User: The target is a DUF6950 domain-containing protein from Haematobacter.

Target sequence: MRIVMEVMGRKWEWGVSDCTASACDVFLRLHGIDLMGRYRGAYSTARQALRIQGPDYAAFCHAQAVKHGLAAKDEAEPGDIGLVEGRYGLSLAIAVSPQVWTGKTEGGFATANAAVMTWGVPCRN

Starting nanobody, numbered sequentially along the chain: QVKLEESGGGLVQAGGSLRLSCAASERTDDIDSMAWFRQAPGAEREFVAVIHWRISVTYYADSVKGRFTISRDNAKVTVYLQMNNLKREDTAVYFCAVRLTIGILTSVSSVAYWGQGTQVTVSS

Backbone model:
Amino acid sequence: MRIVMEVMGRKWEWGVSDCTASACDVFLRLHGIDLMGRYRGAYSTARQALRIQGPDYAAFCHAQAVKHGLAAKDEAEPGDIGLVEGRYGLSLAIAVSPQVWTGKTEGGFATANAAVMTWGVPCRN
Amino acid sequence: QVKLEESGGGLVQAGGSLRLSCAASERTDDIDSMAWFRQAPGAEREFVAVIHWRISVTYYADSVKGRFTISRDNAKVTVYLQMNNLKREDTAVYFCAVRLTIGILTSVSSVAYWGQGTQVTVSS
């Protein structure tokens, strides 16, 4: 909770604290896995972001999640990353609980009650 | 209620290929994802592959990744499983499954409806 509020309370900046970068920064702080990687700072406008992600943001996010060893999950746990439907399309968000997903918006942050895709660190220990 | 009809099972030699089909009918507007599960004799039903119905995401069990491909035909409300390089361990009854609630279907607990199953037998 504290990490989510700290990261998502930042001013909106493309490539630094947008919806993708903010969710990925929370995930990095929680799990030590840097999903943004080389994309951090690689764009400064929405148009540049679209060129990086391509026409299918969900497929792009899934490919990055699988590349970094995450598992797709049918039930979310706190700290999982996922895609939620917002007013203007799909956004990355962090699960605070299975029914509360928090994501960065230009005006602050918003919550959703379910995710269309959920990814987490595989259970292995 | 959603009705699921599987087809395409059969006997195949190790290294061979099969393509399974599952057609959904009746009340299909609420389908969120469709998946294949399988059950070998004496084993529990296990996840094989899933395709999300509203976004372009597929996901596979580690044991089939790279050999199996799930795909769909939205107009026919049909999901397919292309199974290549089949192994004896793939021998099982394969079940089509559907999830109606938001999310990806990877466990039996999230299945709303099952198909009747189709037998796949891989001989050496």
């Amino acid at each position: 909770m504290r990490i989510v509020m700290e990261v998502m309370g930042r001013k909106w900046e493309w490539g630094v604290s947008d919806c993708t970068a903010s969710a990925c920064d929370v995930f990095l702080r929680l799990h030590g896995i840097d999903l943004m990687g080389r994309y951090r700072g690689a764009y400064s406008t929405a148009r540049q972001a679209l060129r990086i992600q391509g026409p299918d943001y969900a497929a792009f996010c899934h490919a990055q999640a699988v590349k970094h060893g995450l598992a797709a999950k049918d039930e979310a746990e706190p700290g999982d990353i996922g895609l939620v439907e917002g007013r203007y399309g799909l956004s990355l968000a962090i699960a605070v609980s299975p029914q509360v997903w928090t994501g960065k918006t230009e005006g602050g942050f918003a919550t959703a009650n379910a995710a269309v895709m959920t990814w987490g660190v595989p259970c292995r220990n | 209620q959603v009705k699921l009809e599987e087809s395409g099972g059969g006997l195949v030699q190790a290294g061979g290929s099969l393509r399974l089909s599952c057609a959904a009918s009746e009340r299909t507007d609420d389908i969120d994802s469709m998946a294949w599960f399988r059950q070998a004799p004496g084993a529990e039903r296990e996840f094989v592959a899933v395709i999300h119905w509203r976004i372009s995401v597929t996901y596979y069990a580690d044991s089939v990744k790279g050999r199996f491909t799930i795909s769909r035909d939205n107009a026919k409300v049909t999901v397919y499983l292309q199974m290549n390089n089949l192994k004896r361990e793939d021998t099982a009854v394969y079940f089509c499954a559907v999830r109606l609630t938001i999310g990806i279907l990877t466990s039996v607990s999230s299945v709303a409806y099952w198909g009747q199953g189709t037998q796949v037998t891989v001989s050496s």

Model: All structures and outcomes here are computed rather than measured, with each replacement's effect inferred from how a model rates the predicted interface.

User: What happens with S to A at position 33 and V to L at position 57 of the nanobody?

Model: S33 in CDR1 has no stable contact, while V57 in CDR2 rests against the target's H62 and M117. The variant ranks lower than the starting design, which remains the reference. It has no reliable modelled pose, so its contacts are unknown and neither replacement can be singled out.

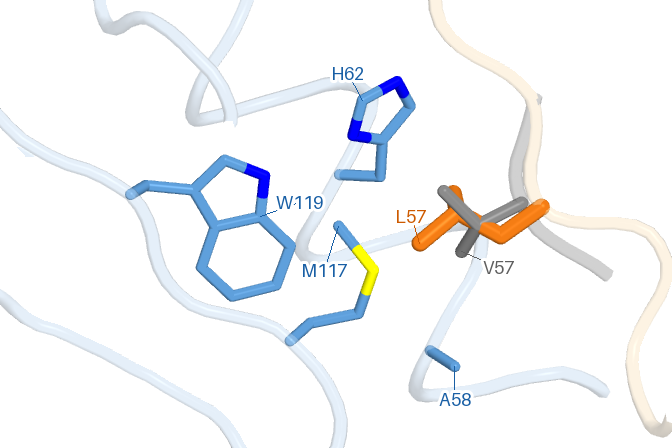
V to L at position 57, overlaid on the reference pose near target A58, H62, M117 and W119, with the old side chain gray, the new one orange and target residues blue. These views use one predicted model apiece and draw its polar contacts as dashes; the discussion ignores those that don't recur across predictions.

User: What about V to L at position 57 with A to S at position 112?

Model: V57 lies against target H62 and M117, and A112 in CDR3 has no consistent partner. This pair is predicted to impair binding. The nanobody's placement is uncertain, leaving no contacts to explain why.

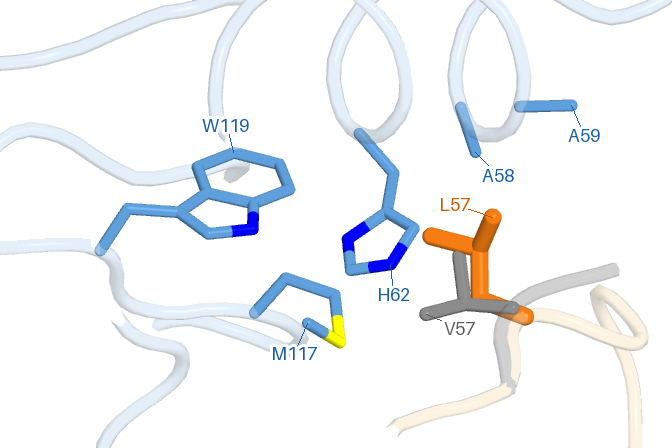
V to L at position 57, overlaid near target A58, A59, H62, M117 and W119.

User: And V to L at position 57 with V to E at position 108?

Model: Unlike V57, V108 in CDR3 makes no lasting contact with the target. The calculation disfavors the variant and settles on no pose. L57 is common to the variants so far, so its extra bulk may fit poorly in these surroundings, though it is never tested alone.

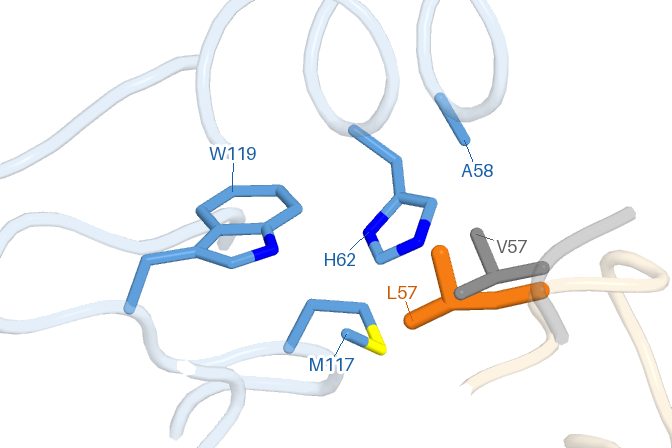
V to L at position 57, overlaid near target A58, H62, M117 and W119.

User: How do R to K at position 54 and I to V at position 55 fare?

Model: In CDR2, R54 forms a salt bridge with target E85, and I55 touches target A58 and M117. Together the replacements are predicted to be harmful. No dependable pose emerges, but both side chains are shorter and may reach their partners less well, even with the charge preserved.

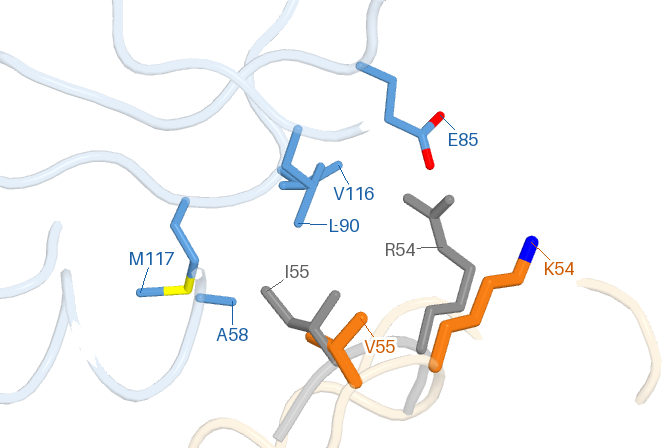
R to K at position 54 and I to V at position 55, overlaid near target A58, E85 and M117.

User: What about S to G at position 56 with G to L at position 103?

Model: S56 in CDR2 hydrogen-bonds to target D56, while G103 in CDR3 only grazes target A115 and V116. This variant ranks lower and cannot be placed with confidence. Glycine lacks serine's hydroxyl, and leucine might crowd or stiffen CDR3, so either could be responsible.

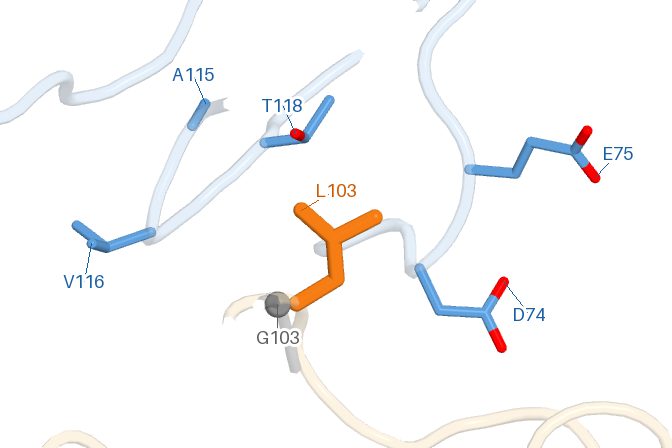
G to L at position 103, overlaid near target D74, E75, A115, V116 and T118.

User: Suppose we take I to F at position 102 and I to V at position 104?

Model: These CDR3 isoleucines make nonpolar contacts, I102 with target A114 and V116, and I104 with target M117. The pair is predicted to impair binding. The new contacts are unresolved, but since both positions stay hydrophobic, size and shape probably matter here.

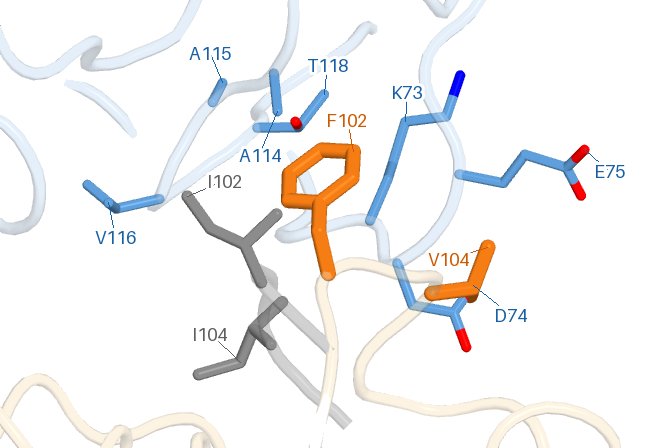
I to F at position 102 and I to V at position 104, overlaid near target K73, D74, A114 and V116.

User: What comes of S to G at position 56 with T to D at position 58?

Model: S56 bonds to target D56, and T58, also in CDR2, hydrogen-bonds through its backbone to target H62. The combination is disfavored by the calculation, with no clear pose. Aspartate could still make a backbone bond, so the cause may be its charge, the missing serine hydroxyl or a looser loop.

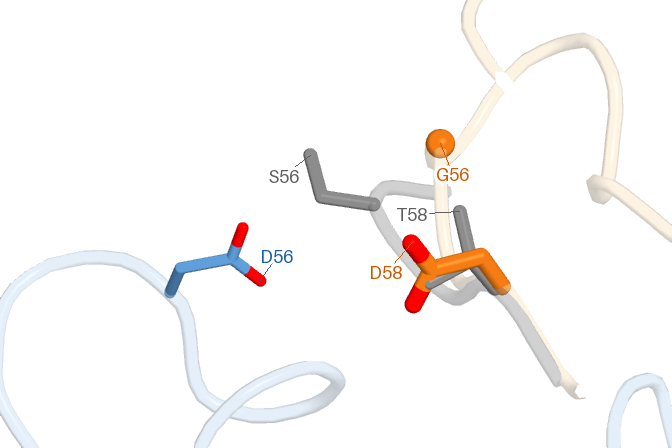
S to G at position 56 and T to D at position 58, overlaid near target D56.

User: And R to H at position 54 with T to M at position 106?

Model: R54 pairs with target E85, and T106 in CDR3 hydrogen-bonds to target D74. The variant ranks lower, and its position on the target is unsettled. Histidine is mostly neutral and methionine has no hydroxyl, so both plausibly suit acidic partners less well.

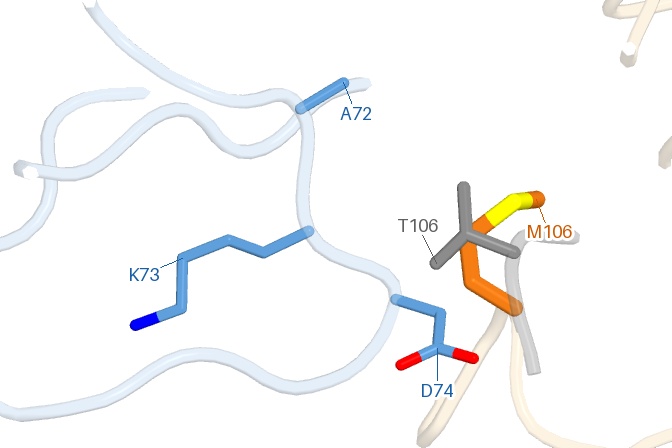
T to M at position 106, overlaid near target A72, K73 and D74.

User: How about R to I at position 54 and I to V at position 55?

Model: R54 supplies the salt bridge to target E85, beside I55 on target A58 and M117. These replacements are predicted to be harmful, and no trustworthy pose results. Isoleucine cannot form that bridge, but the earlier lysine variant also carries V55, so the smaller residue at 55 could account for both results.

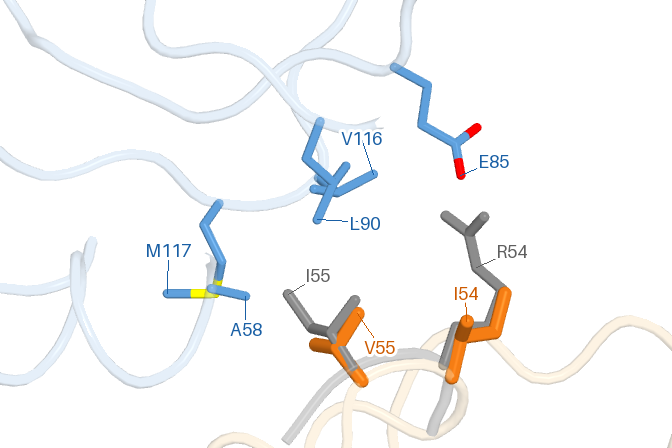
R to I at position 54 and I to V at position 55, overlaid near target A58, E85 and M117.

User: What do G to R at position 103 and T to V at position 106 do?

Model: G103 brushes target A115 and V116, and T106 bonds to target D74. The calculation disfavors this pair and leaves its contacts undetermined. Valine keeps threonine's shape without its hydroxyl, which may matter next to an aspartate, although a bulky arginine in place of glycine is an equally plausible cause.

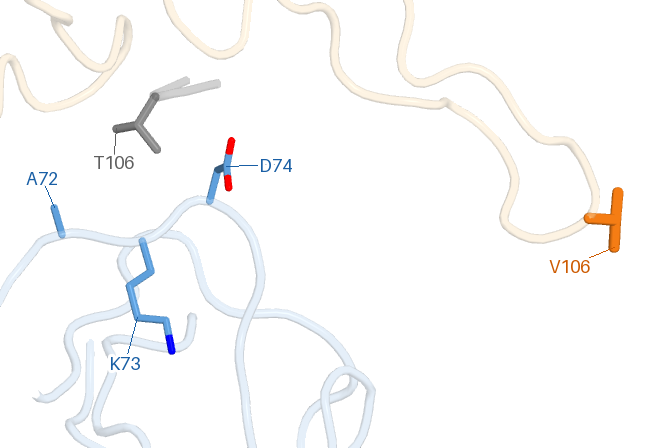
T to V at position 106, overlaid near target A72, K73 and D74.

User: What about S to G at position 56 with I to R at position 104?

Model: S56 bonds to target D56, and I104 leans on target M117. The variant is predicted to impair binding and has no convincing pose. Arginine may be a poor match for a nonpolar contact, but every variant with G56 ranks lower, so the blame cannot be assigned.

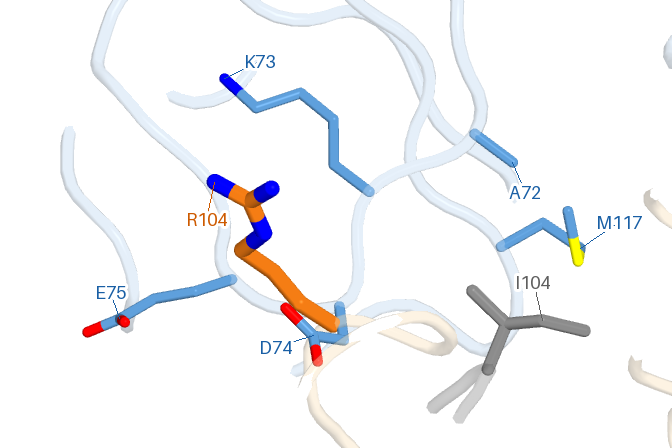
I to R at position 104, overlaid near target A72, K73, D74, E75 and M117.

User: And H to R at position 52 with S to E at position 56?

Model: H52 in CDR2 hydrogen-bonds to the backbone of target V116, and S56 to target D56. This variant ranks lower, so the starting design is still the reference. With no firm pose, I can only infer that arginine may be too long for that bond, or that target D56 repels the glutamate.

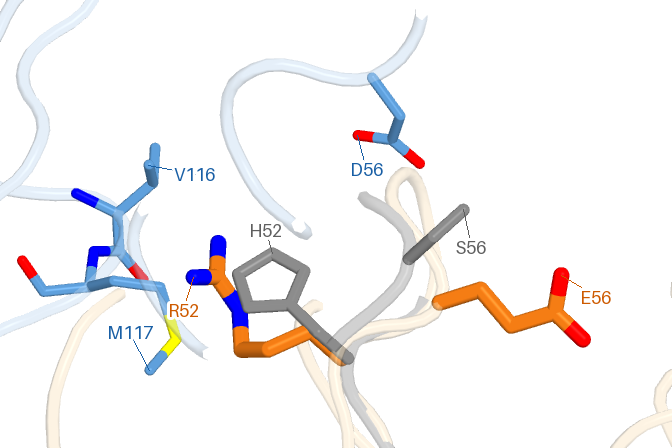
H to R at position 52 and S to E at position 56, overlaid near target D56, V116 and M117.

User: What happens with I to L at position 55 and V to L at position 57?

Model: I55 touches target A58 and M117, and V57 touches target H62 and M117. The pair is predicted to improve binding and becomes the reference. L55 now meets target A58 and V116, while L57 spreads across target A58, A59, H62 and M117. Elsewhere, the nanobody's H52 gains contact with target M117 and its I104 with target A72, while S56 loses its bond to target D56.

Since L57 ranks lower in the variants that keep I55, the leucines may fit as a pair, with L55 leaving room around target M117. However, L55 is never tested alone, and those earlier variants carry other replacements.

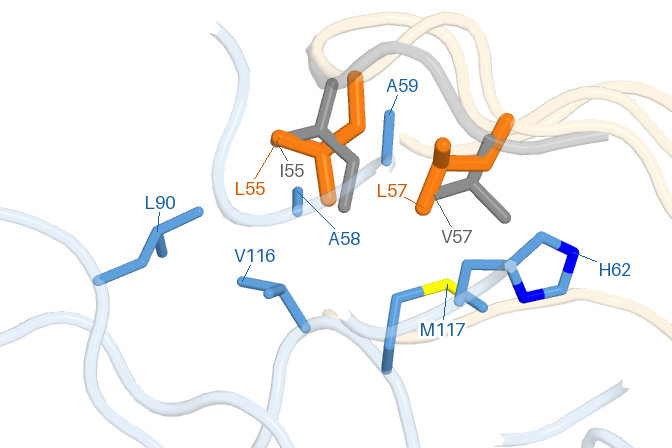
I to L at position 55 and V to L at position 57, with target A58, A59, H62, V116 and M117.

User: How do D to Y at position 32 and A to S at position 112 fare on that reference?

Model: Neither D32 in CDR1 nor A112 in CDR3 has a stable contact with the target. The variant ranks far higher, and both replacements are carried into the new reference. Y32 and S112 have no consistent partners either. The nanobody's I104 gains contact with target K73, while H52 loses target M117, L55 loses target V116, and R54 loses its salt bridge to target E85.

These contacts do not explain so large a gain. A change in loop shape or the removal of a negative charge might contribute. S112 also appears in an earlier, lower-ranking variant, but in a different background, so Y32 cannot take sole credit.

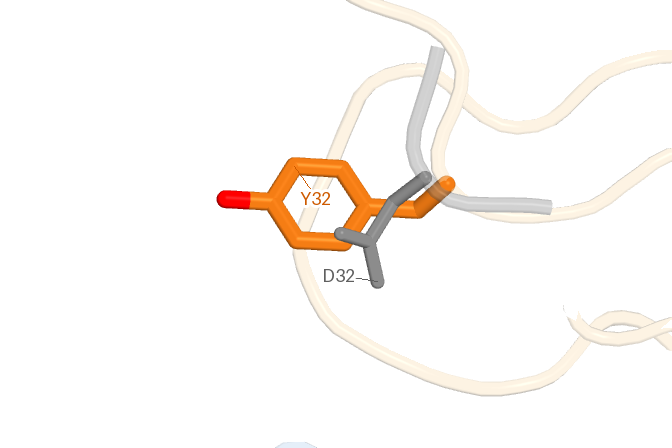
D to Y at position 32, with no target residue near enough to be drawn.

User: What about I to L at position 102 with V to E at position 108?

Model: In the reference, I102 lies against target A114, A115 and V116, and V108 has no regular partner. The pair is predicted to be harmless, ranking about the same, and the reference stays. L102 retains only target V116, E108 finds no stable contact, and the salt bridge from R54 to target E85 returns. The lost packing and regained bridge may offset each other, or neither may matter much.

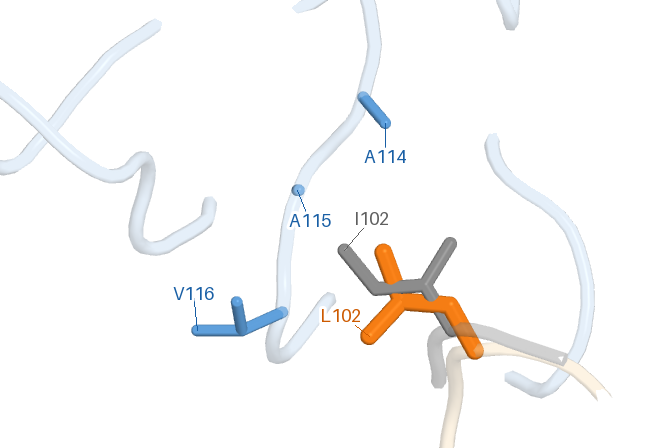
I to L at position 102, with target A114, A115 and V116.

User: And Y to R at position 59 with I to L at position 104?

Model: Y59 in CDR2 covers target A71 and A72, and I104 sits against target A72, K73 and M117. The calculation strongly disfavors this variant, so it is not kept. No reliable pose is available, but both replacements affect the patch around target A72. Trading an aromatic ring for a charged chain, while shifting a branch point nearby, may disrupt the packing there.

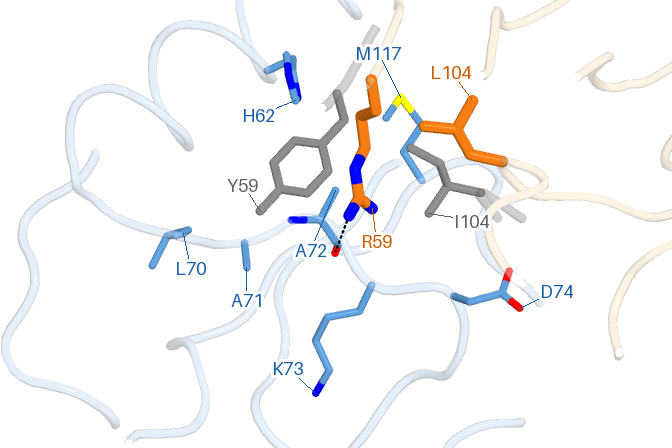
Y to R at position 59 and I to L at position 104, overlaid near target A71, A72, K73 and M117.

User: Which design is best overall, and what does this target want from a binder?

Model: The best design carries D to Y at position 32, I to L at position 55, V to L at position 57 and A to S at position 112. It ranks far higher than the start, and its interface is predicted with moderate confidence.

Final sequence: QVKLEESGGGLVQAGGSLRLSCAASERTDDIYSMAWFRQAPGAEREFVAVIHWRLSLTYYADSVKGRFTISRDNAKVTVYLQMNNLKREDTAVYFCAVRLTIGILTSVSSVSYWGQGTQVTVSS

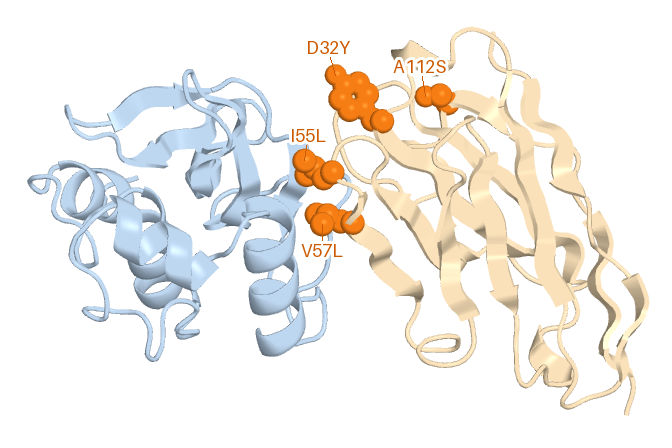
The final complex, with the target pale blue, the nanobody pale orange and the side chains that differ from the start as orange spheres.

The predictions favor closely fitted nonpolar side chains in CDR2 and CDR3. Leucines at 55 and 57 together cover target A58, A59, H62 and M117, and tyrosine at 59 covers target A71 and A72. Isoleucine at 104 spans target A72, K73 and M117, while isoleucine at 102 meets target A114 through V116, with leucine apparently tolerated there.

Hydrogen bonds complete the modelled interface. The nanobody's R99, T106, S107 and S110 gather around target D74, suggesting a need for donors there, while H52 bonds to the backbone of target V116 and the backbone of T58 to target H62. Y32 and S112 are favored together despite lacking stable contacts, whereas the bonds to target D56 and E85 appear dispensable.

The calculation disfavors variants with arginine at 52 or 59, histidine, lysine or isoleucine at 54, valine at 55, glycine or glutamate at 56, bulky residues at 103, or replacements of I104 or T106, as well as those with L57 beside I55. Because every variant changes two positions, these are cautions about combinations rather than verdicts on single residues.